Shaping a minibinder to a bacterial carbonic anhydrase

A protein surface that mixes hydrophobic and charged groups poses a double problem: a binder must cover the greasy side chains without stranding polar groups that it has cut off from water. The site considered here, on a carbonic anhydrase from a Verrucomicrobiota bacterium, was such a surface, with phenylalanines and aliphatic residues bordered by acidic and basic loops. All structures and outcomes described below were computed, and none was measured in an experiment.

Target sequence: MATNSYANAGMIFLGMTAEQAAKRRGELTKSQHPFAAIVSCSDSRVPPEIVFDEGLGDLFVVRVAGNVMNDENLGSVEYAVDHLAVRLIVVLGHQRCGAVKAAKDTIAAKTEAPAHIQSLVNAIRPAVEATVKGDLEATVEANVKNVVQALRSSTPILKPKVDSGEVRVIGGYYSLDTGSVTFLEEK

Starting binder sequence: NEYRRQFNAYESSYQFYEEILEVYRDLNASSPEDRAMMARLRAKLERLRAKMEALQRIIDELEQ

Computed backbone of the complex, before any changes:
Amino acid sequence: MATNSYANAGMIFLGMTAEQAAKRRGELTKSQHPFAAIVSCSDSRVPPEIVFDEGLGDLFVVRVAGNVMNDENLGSVEYAVDHLAVRLIVVLGHQRCGAVKAAKDTIAAKTEAPAHIQSLVNAIRPAVEATVKGDLEATVEANVKNVVQALRSSTPILKPKVDSGEVRVIGGYYSLDTGSVTFLEEK
Amino acid sequence: NEYRRQFNAYESSYQFYEEILEVYRDLNASSPEDRAMMARLRAKLERLRAKMEALQRIIDELEQ
């Protein structure tokens, strides 16, 4: 007989005993204290909660195609910092990102993407234009760095906390081939 | 081969959480809440290390 459900112990709280998982679940009914806020792509191959062998409550996750920033994504990050006291934000791009490729292709063809997909192209365009001579992965990394800088400079909530050292924003790159994250060195 | 892939996945998760722990150390995080957070991170790192060690023993046995 398998466990009662993945929700109780084995699947959701990986690596915990039944007693540890029950205690953790009880704590989560009251509040959350995630280790970090993750800004990542909606790509179904890179759900941070699964890729990093996570249990419930460990990460605050914000996902959108191409890990781009908009007002709602920014508000979610601000909420994690201001209301949940999160001190680390990770912007996580990934190998062979479809949104970045689509933006690169659309811009090269001098066309527009359909409907609201164009908003993703527009958000990624600076990274595409900065990496004209590079491959797709160079553009993926440039896009991560652009989002990192946008978050670090965002007023009134994030920039003061970044400047004081209370909060840190870093970039990461996930390889689909290896399953590894490389942290980008620029702070 | 599949065991090696699983090992690499745990290793990547280990490195990710190790970096998070280092950020907390760099932030000079010393409140009781910060200490509890770092204790949770250390416990998670220990569980990941144990899984990697178990897989390494299987890999070693199969490659004999």

The binder had 64 residues and met the target with two helices. The first lay across the target's Phe35, Phe52, Leu88 and Phe183, while the second formed salt bridges to the target's Asp58 and Arg87. Each step changed the binder and was compared with the best design so far.

Step 1. Leu48Ile, in the second helix, ranked about the same and was not kept. Leucine had packed against the target's Asp53, which isoleucine only grazed, while the binder's Lys44 gained a salt bridge to the target's Glu54. A hydrophobic contact with a charged loop residue was probably worth little.

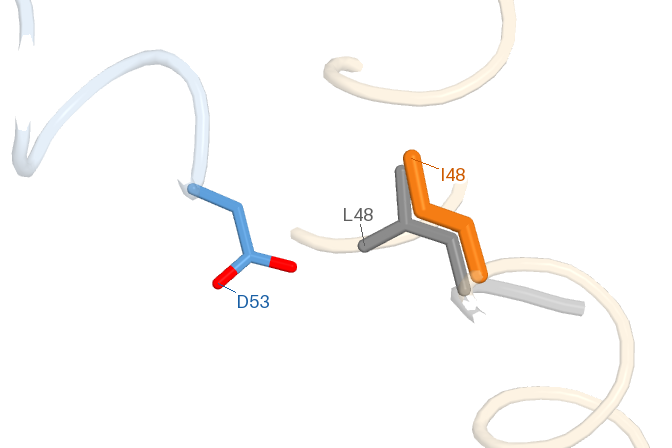
Leu48Ile beside the target's Asp53, with the old side chain in gray, the new one in orange and the target in blue. These views use one predicted model apiece and draw its polar contacts as dashes; the text counts only contacts that most of the models share.

Step 2. Val23His, Tyr24Ser and Lys51Glu together ranked lower and were discarded. In the first helix, His23 formed hydrogen bonds to the target's Arg168 and the backbone of Arg87 and Glu166, but gave up valine's packing on Leu88. Ser24 lost tyrosine's contact with the target's Arg87, and position 51, in the second helix, went from slight contact to none that persisted. The binder's Asp26 also lost its salt bridge to the target's Arg168. The new hydrogen bonds apparently did not repay these losses.

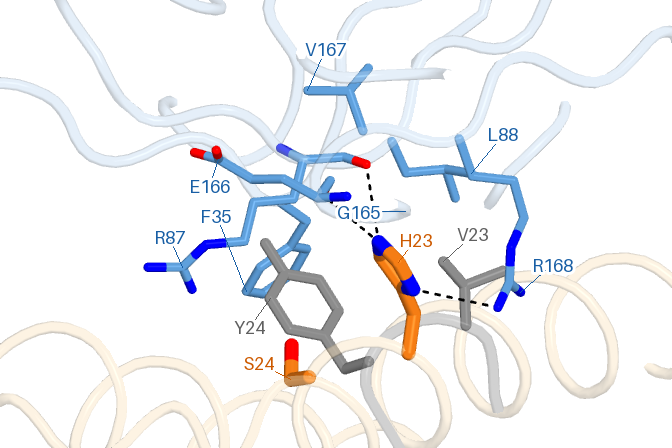
Val23His and Tyr24Ser near the target's Arg87, Leu88, Glu166 and Arg168.

Step 3. Combining Tyr10Asn, Ile20Tyr and Asp26Val, all in the first helix, gave a lower rank, and the starting design stayed. Tyr20 retained isoleucine's packing on the target's Phe35 and Leu88, reached Ala36 and Arg87, and hydrogen-bonded to the Phe35 backbone. However, Asn10 largely withdrew from the target's Asp53, and Val26 could not pair with Arg168 as aspartate had. The lost contacts or the bulk of the new ring could have been responsible.

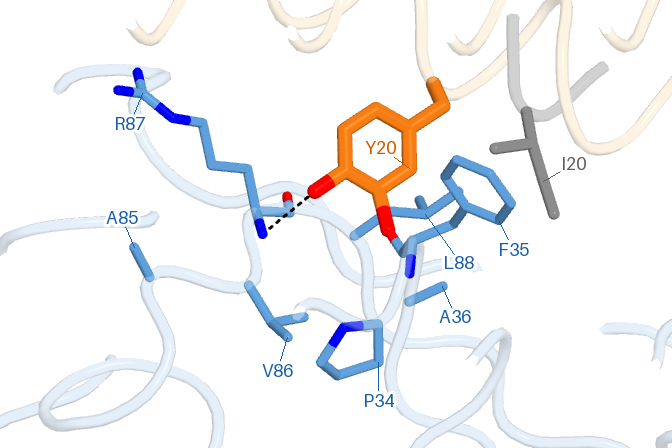
Ile20Tyr among the target's Phe35, Ala36, Arg87 and Leu88.

Step 4. Phe16Leu with Glu19Ile ranked higher and became the best design so far. Both lay in the first helix, and the binder shifted on the target. Phe16 had touched the target's Ile38, Phe52, Leu59 and Phe183, whereas leucine kept only Phe183. Glu19 had also rested on Phe183, but isoleucine extended that contact to Leu88 and Ile170. The binder's Gln15 gained a hydrogen bond to the target's Phe183 backbone. Replacing a carboxylate with hydrocarbon beside these hydrophobic strand residues plausibly helped, although neither change was made alone.

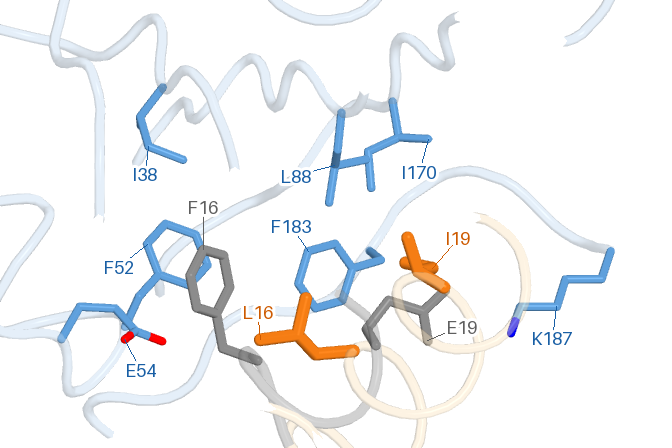
Phe16Leu and Glu19Ile with the target's Phe52, Leu88, Ile170 and Phe183.

Step 5. The rank was essentially unchanged by Glu18Asp and Glu22Gln, also in the first helix, and neither was adopted. Position 18 made no lasting contact in either form. Neutral Gln22 lay against the target's Arg168 where glutamate had formed a salt bridge, suggesting that this particular charge pair was dispensable.

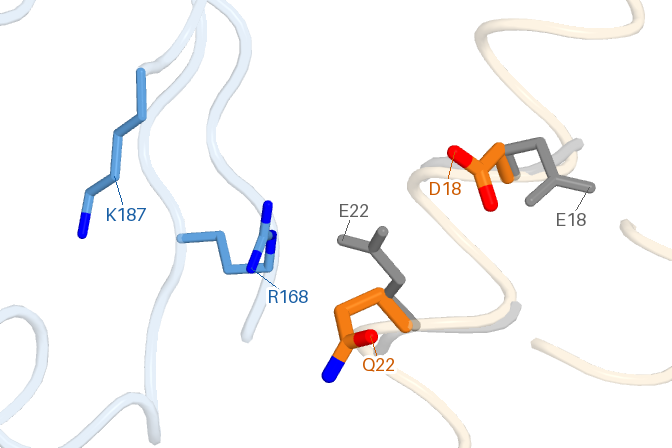
Glu22Gln and Glu18Asp, shown with the target's Arg168 and Lys187.

Step 6. Ser12Ala and Pro32Glu produced a design that ranked lower and was dropped. In the first helix, Ser12 had hydrogen-bonded to the backbone of the target's Val181. Alanine, lacking a hydroxyl, only brushed Val181 and Phe183, and the binder's Gln15 lost its backbone hydrogen bond as well. Position 32, in the second helix, had no stable contact before or after, so the loosened hold on the strand was the likelier cause.

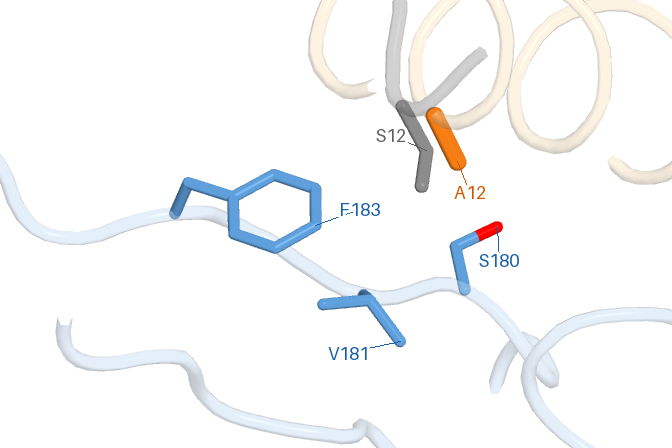
Ser12Ala beside the target's Ser180, Val181 and Phe183.

Step 7. Gln15Arg, in the first helix, left the rank about where it was and was not carried forward. Arginine still packed on the target's Phe183 but did not reproduce glutamine's hydrogen bond to its backbone. That bond therefore seemed unnecessary when a long side chain maintained the packing.

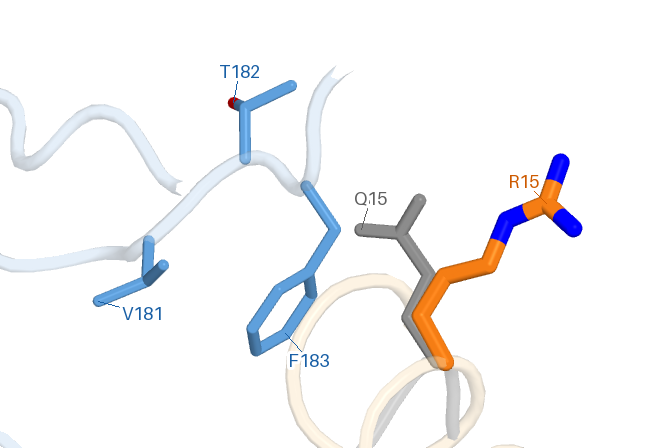
Gln15Arg next to the target's Val181, Thr182 and Phe183.

Step 8. With Ile19Ala and Arg40Ala, the design ranked lower and was set aside. Alanine 19 scarcely reached the target's Ile170 and left Leu88 and Phe183 altogether. In the second helix, Arg40 had packed on the target's His33 and hydrogen-bonded to its backbone, whereas alanine merely skimmed Phe35. Each helix thus lost a point of attachment, and their shares of the decline could not be separated.

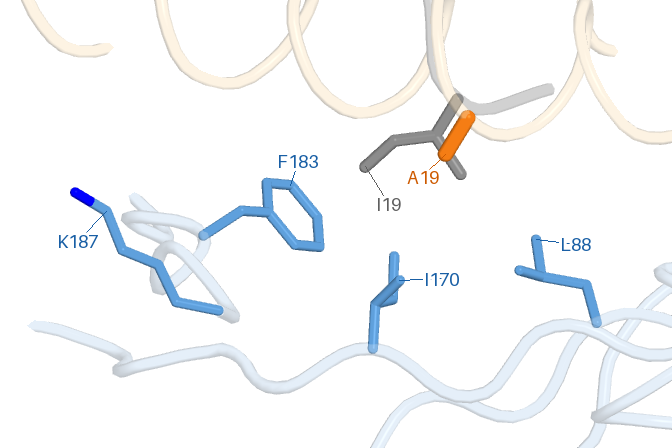
Ile19Ala facing the target's Leu88, Ile170 and Phe183.

Step 9. Ile19Thr and Arg40Gly ranked far lower and were also discarded. Threonine, smaller and more polar than isoleucine, kept only the contact with the target's Ile170. Glycine surrendered arginine's hold on the target's His33, and the binder's Val23 came away from the target's Leu88. A hydroxyl in hydrophobic surroundings, or glycine's tendency to destabilize a helix, may explain the size of the drop.

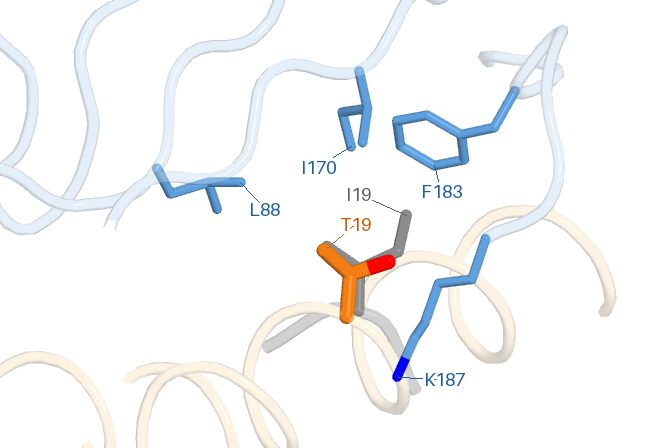
Ile19Thr facing the target's Leu88, Ile170 and Phe183.

Step 10. A lower rank followed Leu16Ala, Glu33Asp and Arg40His, so none was retained. Ala16 still touched the target's Phe183, and the binder's position 33, in the second helix, made no persistent contact in either form. His40 exchanged arginine's contacts with the target's His33 for packing on Phe35 and a hydrogen bond to Asp58. The binder's Lys44 lost a hydrogen bond to the target's Phe52 backbone. The result fitted a preference for arginine at 40, but the smaller residue at 16 could also have mattered.

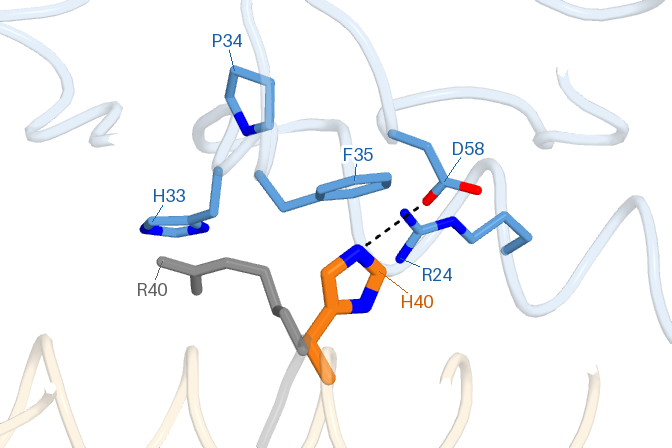
Arg40His near the target's Arg24, His33, Phe35 and Asp58.

Step 11. Ser12Ile alone ranked higher, making it the best design so far. Isoleucine traded serine's hydrogen bond to the target's Val181 backbone for packing on Phe52, Val181 and Phe183. The binder moved, and its Asn8, Glu11 and Gln15 formed hydrogen bonds to the target's Thr178 backbone, Ser180 and Val181 backbone, respectively. Taken with step 6, this suggested that position 12 needed some hold on the target, which either a hydroxyl or a larger hydrophobic group could supply.

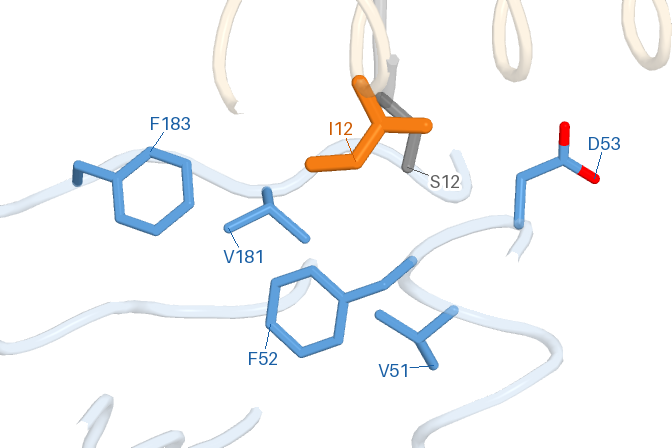
Ser12Ile with the target's Phe52, Val181 and Phe183, the old binder laid onto the new pose.

Step 12. Ser13Ala, in the first helix, ranked lower and was rejected. Serine had made only glancing contact with the target's Asp53, and alanine made none that lasted, which hardly explained the result. The effect may have been indirect, since the binder's Glu11, Ile12 and Leu16 lost contacts with the target's Ser180, Phe183 and Glu54, respectively.

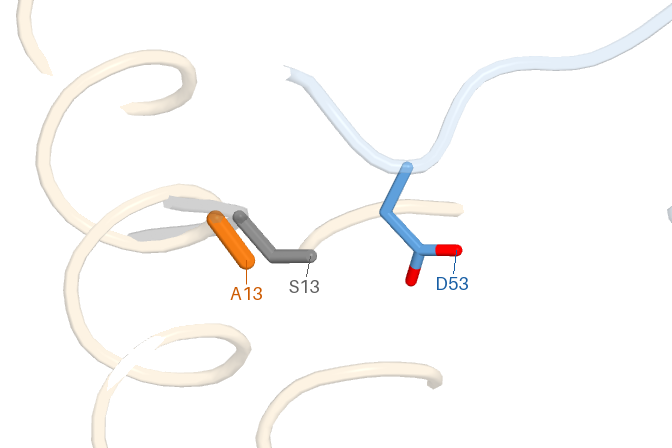
Ser13Ala beside the target's Asp53.

Step 13. Pairing Ile12Ser with Ser13Ala led to a lower rank, and the step 11 design stood. Ser12 recovered its hydrogen bond to the target's Val181 backbone at the expense of isoleucine's packing, while Ala13 again lacked a partner. The binder shifted and lost the hydrogen bonds gained in step 11. Because Ser13Ala had ranked lower by itself, the decline could not be assigned to Ser12.

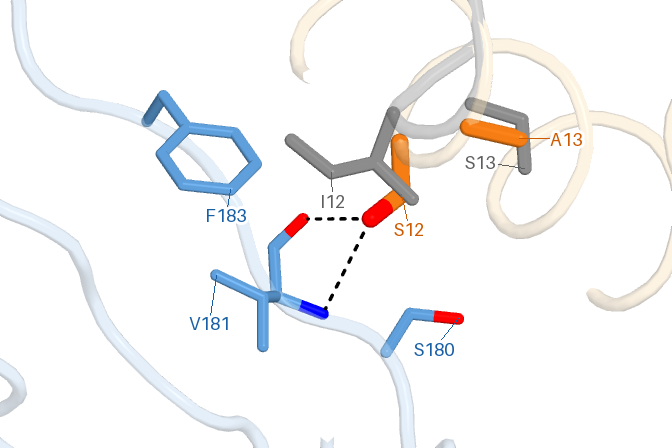
Ile12Ser and Ser13Ala with the target's Ser180, Val181 and Phe183, the old binder laid onto the new pose.

Step 14. Ser13Ala, Val23Ile and Glu61Ala ranked lower as a group and were not kept. Ile23 packed on the target's Arg87, Leu88 and Arg168 just as valine had, and position 61, in the second helix, had no regular contact either way. The losses around Ala13 repeated those of step 12, pointing to that change as the probable cause.

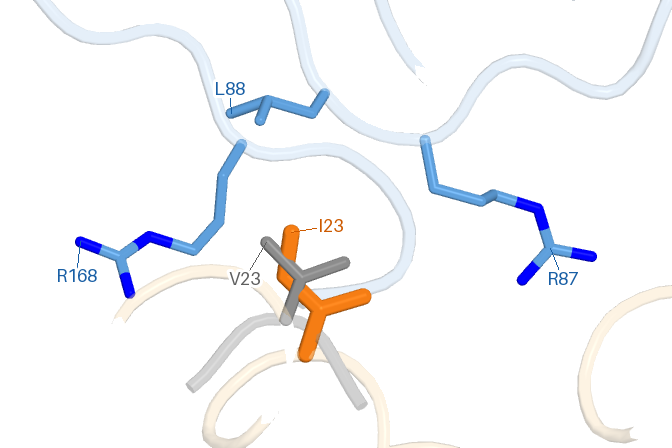
Val23Ile against the target's Arg87, Leu88 and Arg168.

Step 15. Ile12Ser, Ile20Val and Arg25Glu, all in the first helix, ranked higher and were carried forward. As the binder shifted again, Ser12 hydrogen-bonded to the target's Val181 backbone and kept packing on Phe52 and Val181, though not Phe183. Val20 touched the target's Phe35 and Leu88, where isoleucine had by then reached only Phe35. Position 25 had no sustained contact in either form. The binder's Arg5 gained hydrogen bonds to the backbone of the target's Leu176 and Asp177, while Glu11 and Gln15 lost theirs. The smaller side chains may have let the helix settle more favorably, but no single change could be credited.

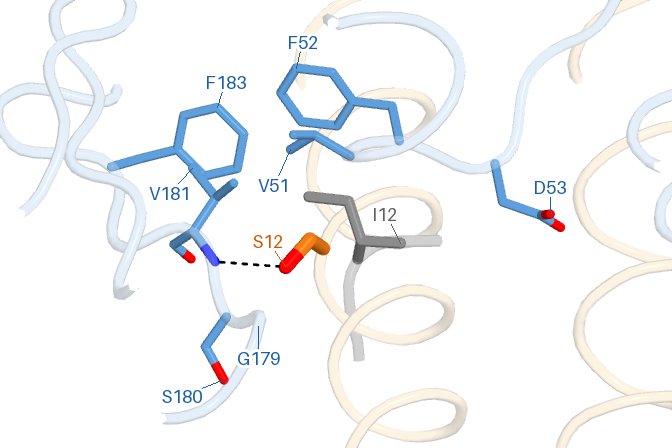
Ile12Ser among the target's Phe52, Ser180, Val181 and Phe183.

The design from step 15 was the best overall. It ranked far higher than the start, with a confidently predicted interface, and differed from it by Phe16Leu, Glu19Ile, Ile20Val and Arg25Glu.

Final binder sequence: NEYRRQFNAYESSYQLYEIVLEVYEDLNASSPEDRAMMARLRAKLERLRAKMEALQRIIDELEQ

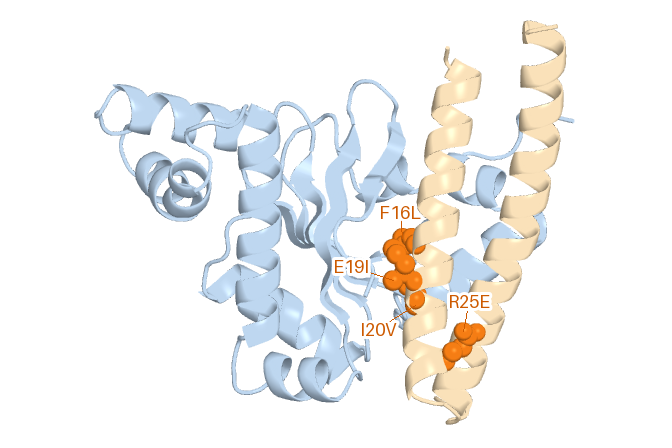
The final complex, with the target in pale blue, the binder in pale orange and side chains that differ from the start as orange spheres.

For this target, the predictions favored an aliphatic core on the binder's first helix: Leu16 against the target's Phe35, Phe52 and Phe183, Ile19 against Leu88, Ile170 and Phe183, and Val20 against Phe35 and Leu88. Binder position 12 accepted serine or isoleucine, depending on its context, and position 13 favored serine, which in the final model hydrogen-bonded to the target's Phe52 backbone.

Around this core, the favored design used the binder's Arg5 and Asn8 to engage the backbone of the target's loop from Leu176 to Thr178. Binder Tyr24 and Asp34 met the target's Arg87, Asp26 paired with Arg168, and Arg40 and Lys44 paired with Asp58, with Arg40 also holding the His33 backbone.

The clearest change to avoid was alanine at binder position 13. The predictions also disfavored, though only in combinations, alanine at 12 or 16, alanine or threonine at 19, tyrosine at 20, histidine at 23, and the loss of Tyr24, Asp26 or Arg40.